The target was a TetR family transcriptional regulator.

Target sequence: MSPKTKFSKEEIVHAAFEIAKEEGFSGITARSVAKRLGCSVAPIYVNFANIDDLTAAVVERVFALSNELTAAQDGEDMFAKIGKASLEFARQYPVLFRELALQPNPYMASYESVEKAMVDAMGGDENMRDWSVEQRKRLFLKLRVFQTGLSAMVATGNIPAWLDEQGAEELLLEVGEELFRLQQMKREEER

Starting minibinder: SVQLNKQRAVKMILEKAEQVKKNLERIRELEKEGGEENKKIIKELFKENRELIYQMFMLFMIFVF

This is the structural model for those sequences.
């Protein structure tokens, strides 16, 4: 049987994605992708100028997957759907979750400027418009810390036996609502 | 393209942030004018801002992944 010598970009990205799913993005090399495809490294470099370009395409595939998971969740509250999708991602793709959420991601734009835009935009919400920048920054951080921690427990399987999948989702949404409500109560007491 | 790149996600977040800012500026103008009809418009603008902020959160969470 003659080895296949032509591969589409999509076939190469898929092979690299499977490696990243199993080993993380550091597992993507010309040799590892070629080995999985059963070819030399030449077809990979015909399609991608370098391994960083291939890795970036895999990251974009992961972004698309995350959007698909969000769209698949029940309900009309987009914030709840994002939370549920984040937990499902951690459950299905624990290695990718650790790489994307728990380590610096060199494939992202300036994180600080995007975070600033998020915190500033929170001031456009009716319930948060009178919050100081610091109050908005702290709520945003608290929400991210809780979500990241819960997702890490899901990804490692270190979840108490009494907390099933639905219970974890409900806890995430409950804590989010509680954190927001508590901050609002504190503000009202200070008036 | 089938895939969102990081630059596109950042651009979308910043575009939505600008719309939130414009809506807030409009809200402030309507609050100065006052009146019951303007109160209804203000509530709709706040509702739009809530949705924009949620969409920004979605893009941000994907960007962090």
């Amino acid at each position: 049987m003659s080895p296949k010598t032509k591969f589409s970009k999509e076939e190469i990205v898929h092979a690299a994605f499977e490696i990243a799913k199993e080993e993380g993005f550091s597992g993507i090399t010309a040799r590892s992708v070629a080995k999985r495809l059963g070819c030399s490294v030449a077809p990979i470099y015909v399609n991608f100028a370098n391994i960083d370009d291939l890795t970036a395409a895999v990251v974009e595939r992961v972004f698309a997957l995350s959007n698909e998971l969000t769209a698949a969740q029940d309900g009309e509250d987009m914030f709840a759907k994002i939370g549920k999708a984040s937990l499902e991602f951690a459950r299905q793709y624990p290695v990718l979750f650790r790489e994307l959420a728990l380590q610096p991601n060199p494939y992202m734009a300036s994180y600080e400027s995007v975070e600033k835009a998020m915190v500033d935009a929170m001031g456009g919400d009716e319930n948060m418009r009178d919050w100081s920048v610091e109050q908005r920054k702290r709520l945003f951080l608290k929400l991210r810390v809780f979500q990241t921690g819960l997702s890490a427990m899901v990804a490692t399987g270190n979840i108490p036996a009494w907390l099933d999948e639905q219970g974890a989702e409900e806890l995430l949404l409950e804590v989010g609502e509680e954190l927001f409500r508590l901050q609002q109560m504190k503000r009202e007491e200070e008036r | 393209s089938v895939q969102l790149n990081k630059q596109r996600a950042v651009k979308m977040i910043l575009e939505k942030a600008e719309q939130v800012k414009k809506n807030l500026e409009r809200i402030r103008e309507l609050e100065k004018e006052g009146g019951e009809e303007n109160k209804k418009i203000i509530k709709e603008l706040f509702k739009e801002n809530r949705e924009l902020i949620y969409q920004m959160f979605m893009l941000f969470m994907i960007f962090v992944f």

All structures and effects described here were computed, with none measured experimentally.

## Mutant 1: I27Y

I27, on the binder's first helix, only grazed target R129. Replacing it with tyrosine reduced predicted binding relative to the starting design. The tyrosine lay against R129 and hydrogen-bonded to it, but binder E31 lost its salt bridge to that arginine, possibly a poor trade.

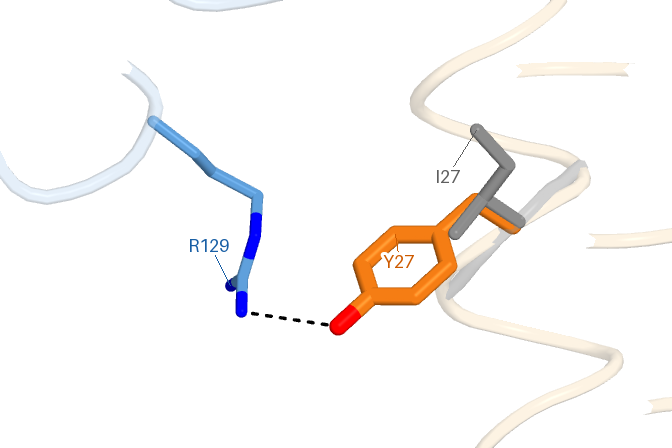
I27Y beside target R129, with the old side chain gray, the new one orange and the target blue. Each close-up shows one of several predicted models, with close polar atoms joined by dashes; the discussion ignores those that don't recur across predictions.

## Mutant 2: F46K

Lysine replaced F46, a helix 2 residue resting on target loop residues D125, E126 and R129. Predicted affinity was lower. Despite the nearby acids, K46 found no stable partner; the binder shifted, and its V20 and E31 lost their contacts. A broad hydrophobic side chain may help seat this end.

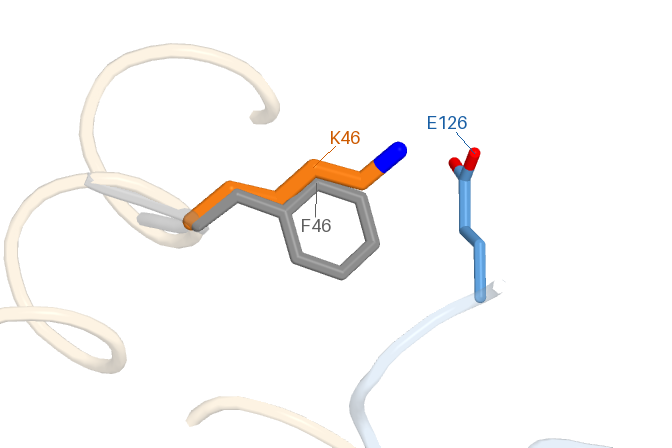
F46K with target E126.

## Mutant 3: Y54F

Y54F removed the hydroxyl from a helix 2 tyrosine that brushed target M78 and I82. Predicted binding was essentially unchanged. The phenylalanine settled against both residues and target T70, suggesting that the hydroxyl was dispensable.

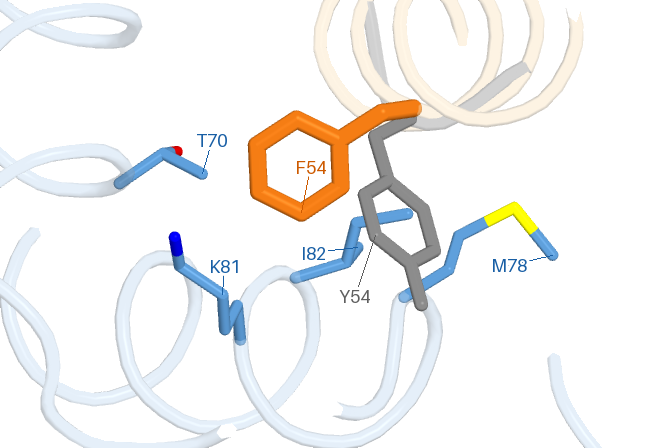
Y54F among target T70, M78, K81 and I82.

## Mutant 4: F46W

Binder F46, lying across target D125, E126 and R129, was next changed to tryptophan. This made little difference to predicted affinity. The indole kept all three contacts and added target G124, so it probably did the same job as the phenyl ring.

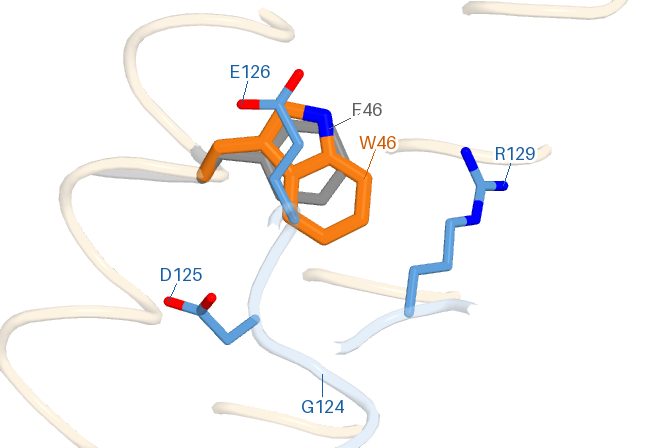
F46W with target G124, D125, E126 and R129.

## Mutant 5: I53Y

On helix 2, I53 touched target A121 and D125. With tyrosine there, predicted binding stayed about level. Y53 reached target F79, M118, A121 and M122 and hydrogen-bonded to the M118 backbone. Why these richer contacts brought no gain was unclear.

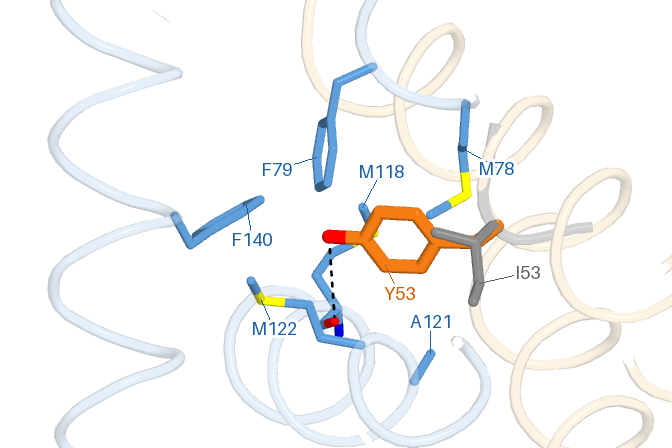
I53Y among target F79, M118, A121 and M122.

## Mutant 6: V2M

V2M lengthened a side chain at the start of helix 1 that scarcely reached target A64. Predicted affinity hardly moved. Methionine met target F25 and L100, but ordering a flexible side chain near the terminus may have offset that packing.

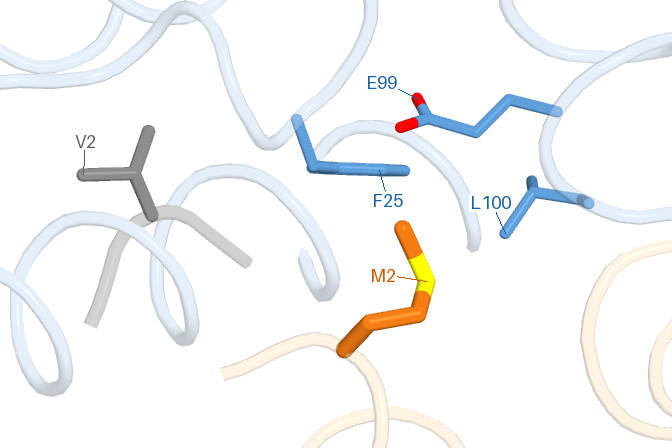
V2M near target F25, E99 and L100.

## Mutant 7: Y54Q

Glutamine took the place of binder Y54, with its light contact on target M78 and I82. The mutant roughly matched the current lead in predicted binding. Like phenylalanine, glutamine lay against target T70, M78 and I82, implying that no ring was required here.

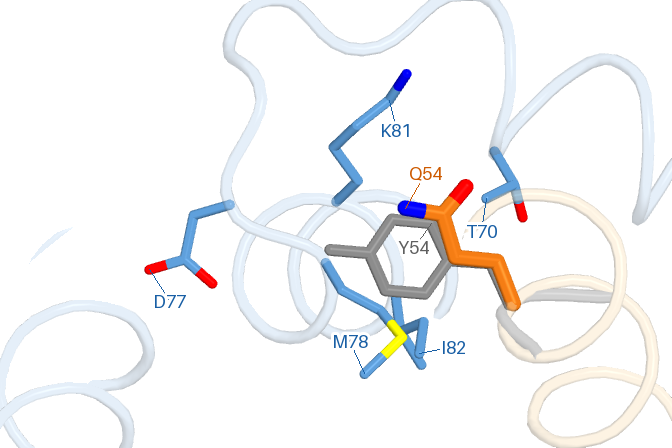
Y54Q beside target T70, M78 and I82.

## Mutant 8: M56H

M56 on helix 2 sat against target M118 and A121. A histidine replacement lowered predicted affinity. The binder moved, and H56 contacted target A117 and M118. A rigid, polar ring probably fitted this nonpolar patch less well than pliable methionine.

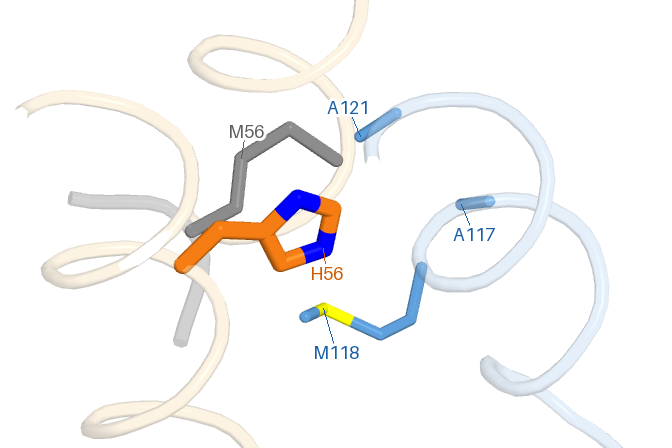
M56H with target A117, M118 and A121.

## Mutant 9: E31F

E31F put phenylalanine in place of the helix 1 glutamate that formed a salt bridge with target R129. Predicted binding was reduced. The mutant could not be placed reliably on the target, so loss of the charge pair was a plausible but unconfirmed cause.

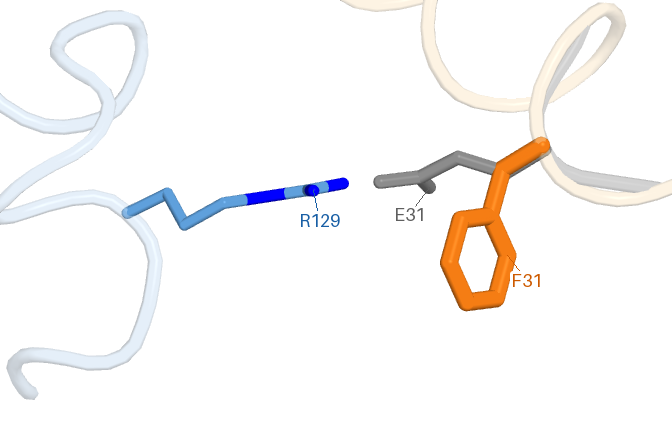
E31F overlaid on the earlier design's pose, beside target R129.

## Mutant 10: V20H

V20, which faced target A121 from helix 1, became histidine. Predicted affinity fell, and the modelled complex was too uncertain to assign contacts. The larger, more polar side chain may have been hard to accommodate so close to the target.

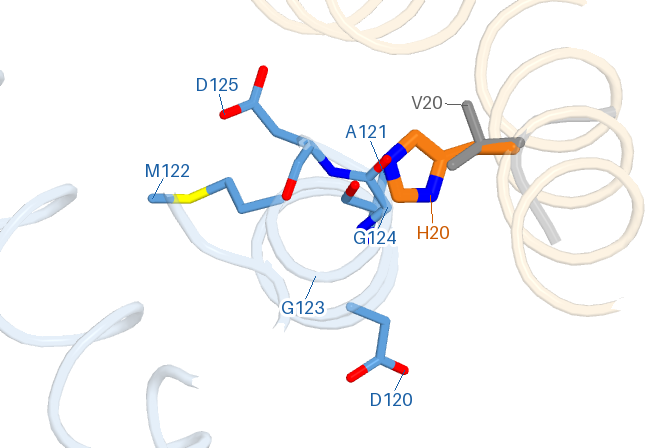
V20H superimposed on the earlier design's pose, with target D120 through D125.

## Mutant 11: F60E

Glutamate replaced F60, a helix 2 residue surrounded by target Y111, V114, E115, M118, F140 and R144. Predicted binding remained much the same. The glutamate still touched Y111 and M118, and gained a hydrogen bond to Y111 and a salt bridge with R144. These polar interactions apparently compensated for the lost aromatic packing.

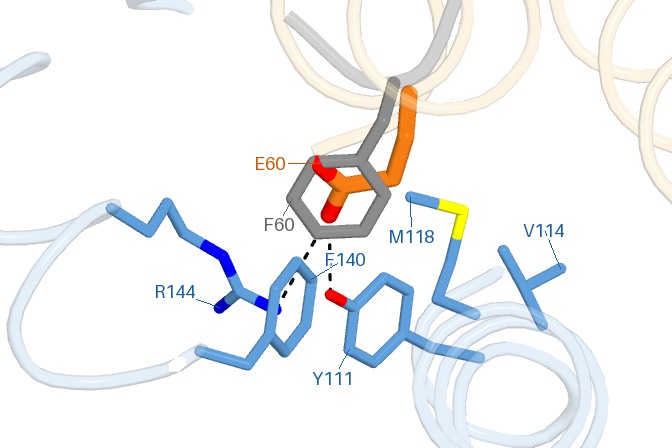
F60E among target Y111, V114, M118, F140 and R144.

## Mutant 12: N49T

N49 on helix 2 lay against target G124 and hydrogen-bonded to its backbone. Changing it to threonine gave lower predicted affinity. No dependable binding arrangement emerged, though the shorter, branched side chain may have been unable to make that bond. The starting design was still the current lead.

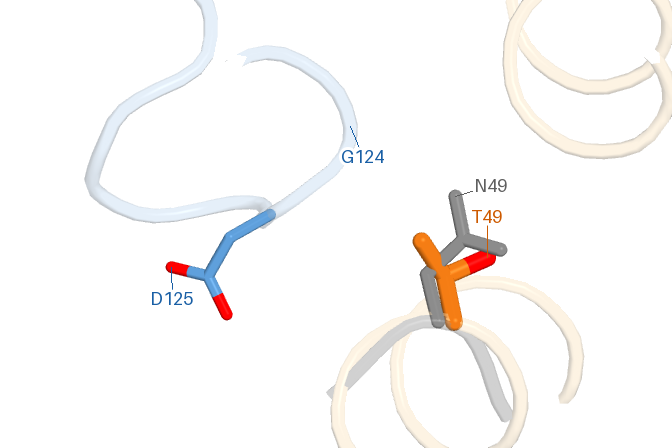
N49T laid over the earlier design's pose, with target G124 and D125.

## Mutant 13: F65N

The binder's C-terminal loop residue, F65, rested on target F97 and L100. Replacing it with asparagine improved predicted binding. N65 hydrogen-bonded to target R144 and T148, which probably anchored the terminus better than the hydrophobic contact had. This mutant became the current lead, and F65N was carried forward.

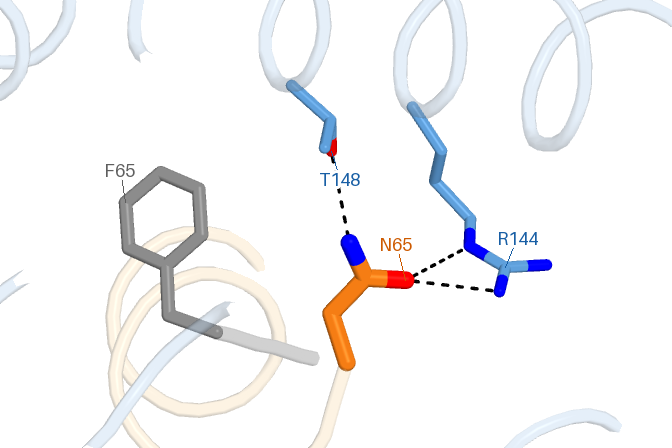
F65N with target R144 and T148.

## Mutant 14: F46H

Histidine replaced binder F46, which still covered target D125, E126 and R129. Predicted affinity was far lower than that of the current lead. H46 held no consistent contact, and binder V20 and E31 lost their partners, as they had with lysine. Aromaticity alone seemed insufficient: only the larger, more hydrophobic rings maintained this part of the interface.

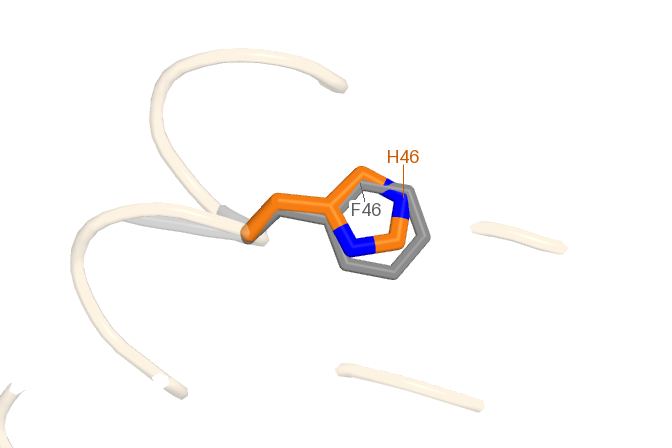
F46H, with no target residue near enough to draw.

## Mutant 15: R50V

R50V exchanged the helix 2 arginine that paired with target D125 for valine. The result was reduced predicted binding. V50 touched target M78, but this small hydrophobic contact presumably did not repay the lost salt bridge.

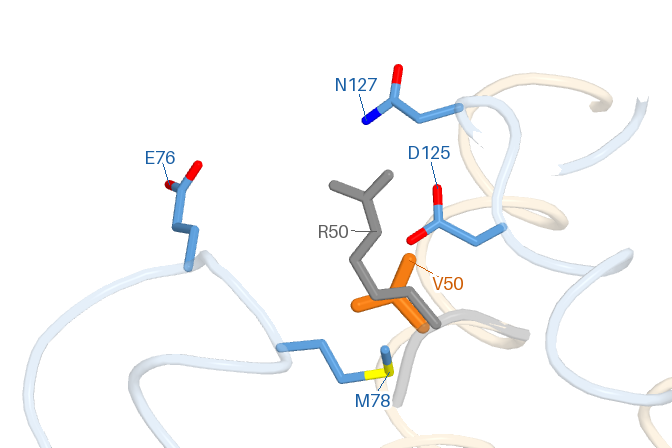
R50V with target E76, M78, D125 and N127.

## Mutant 16: L59M

L59, leaning on target F63 from helix 2, became methionine. Predicted affinity was practically unchanged. M59 kept the same partner, consistent with two similarly sized nonpolar side chains serving equally well, and the current lead retained leucine.

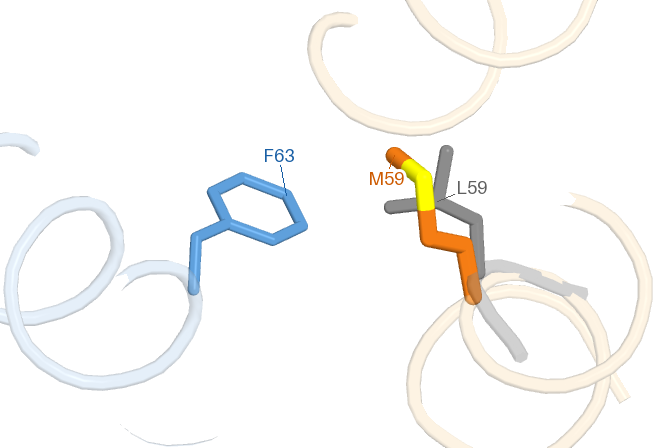
L59M against target F63.

## Mutant 17: F57W

In the current lead, helix 2 residue F57 contacted target M118, F140 and Q147. With tryptophan in its place, predicted binding improved greatly. W57 kept those neighbours, extended to target L143 and R144, and hydrogen-bonded to Q147. The indole likely filled the site more completely while offering an NH donor that phenylalanine lacks. Elsewhere, binder V2 gained contact with target E99, and target L100 exchanged binder I62 for N5. The replacement was kept.

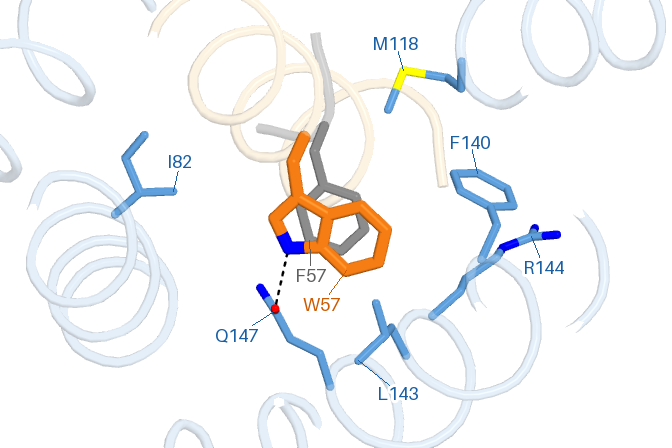
F57W among target M118, F140, L143, R144 and Q147.

## What the predictions favored

The best design combined F65N and F57W, and its predicted affinity was far higher than that of the starting design.

Final sequence: SVQLNKQRAVKMILEKAEQVKKNLERIRELEKEGGEENKKIIKELFKENRELIYQMWMLFMIFVN

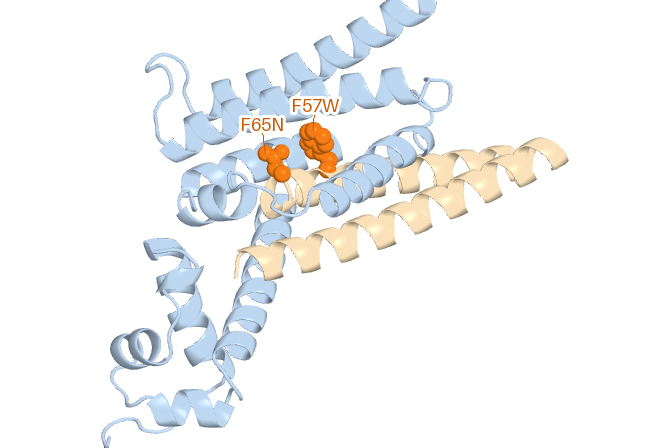
The final complex, with the target pale blue, the binder pale orange and the F57W and F65N side chains as orange spheres.

The predictions favored packing combined with hydrogen bonding along the target helix bearing R144, Q147 and T148, supplied by tryptophan at binder position 57 and asparagine at 65. Against the target loop from G124 to R129, they favored a large hydrophobic ring at binder position 46, asparagine at 49 for its bond to the target backbone, and the salt bridges made by R50 and E31. Near target A121, the binder did better with compact valine at 20 and flexible methionine at 56.

Binder positions 2, 53, 54 and 59 tolerated the alternatives tried, and 60 accepted either phenylalanine or glutamate, but extra contacts alone did not ensure higher predicted affinity. The replacements to avoid, by these predictions, were lysine and especially histidine at 46, histidine at 20 or 56, tyrosine at 27, and those that gave up the polar interactions at 31, 49 or 50.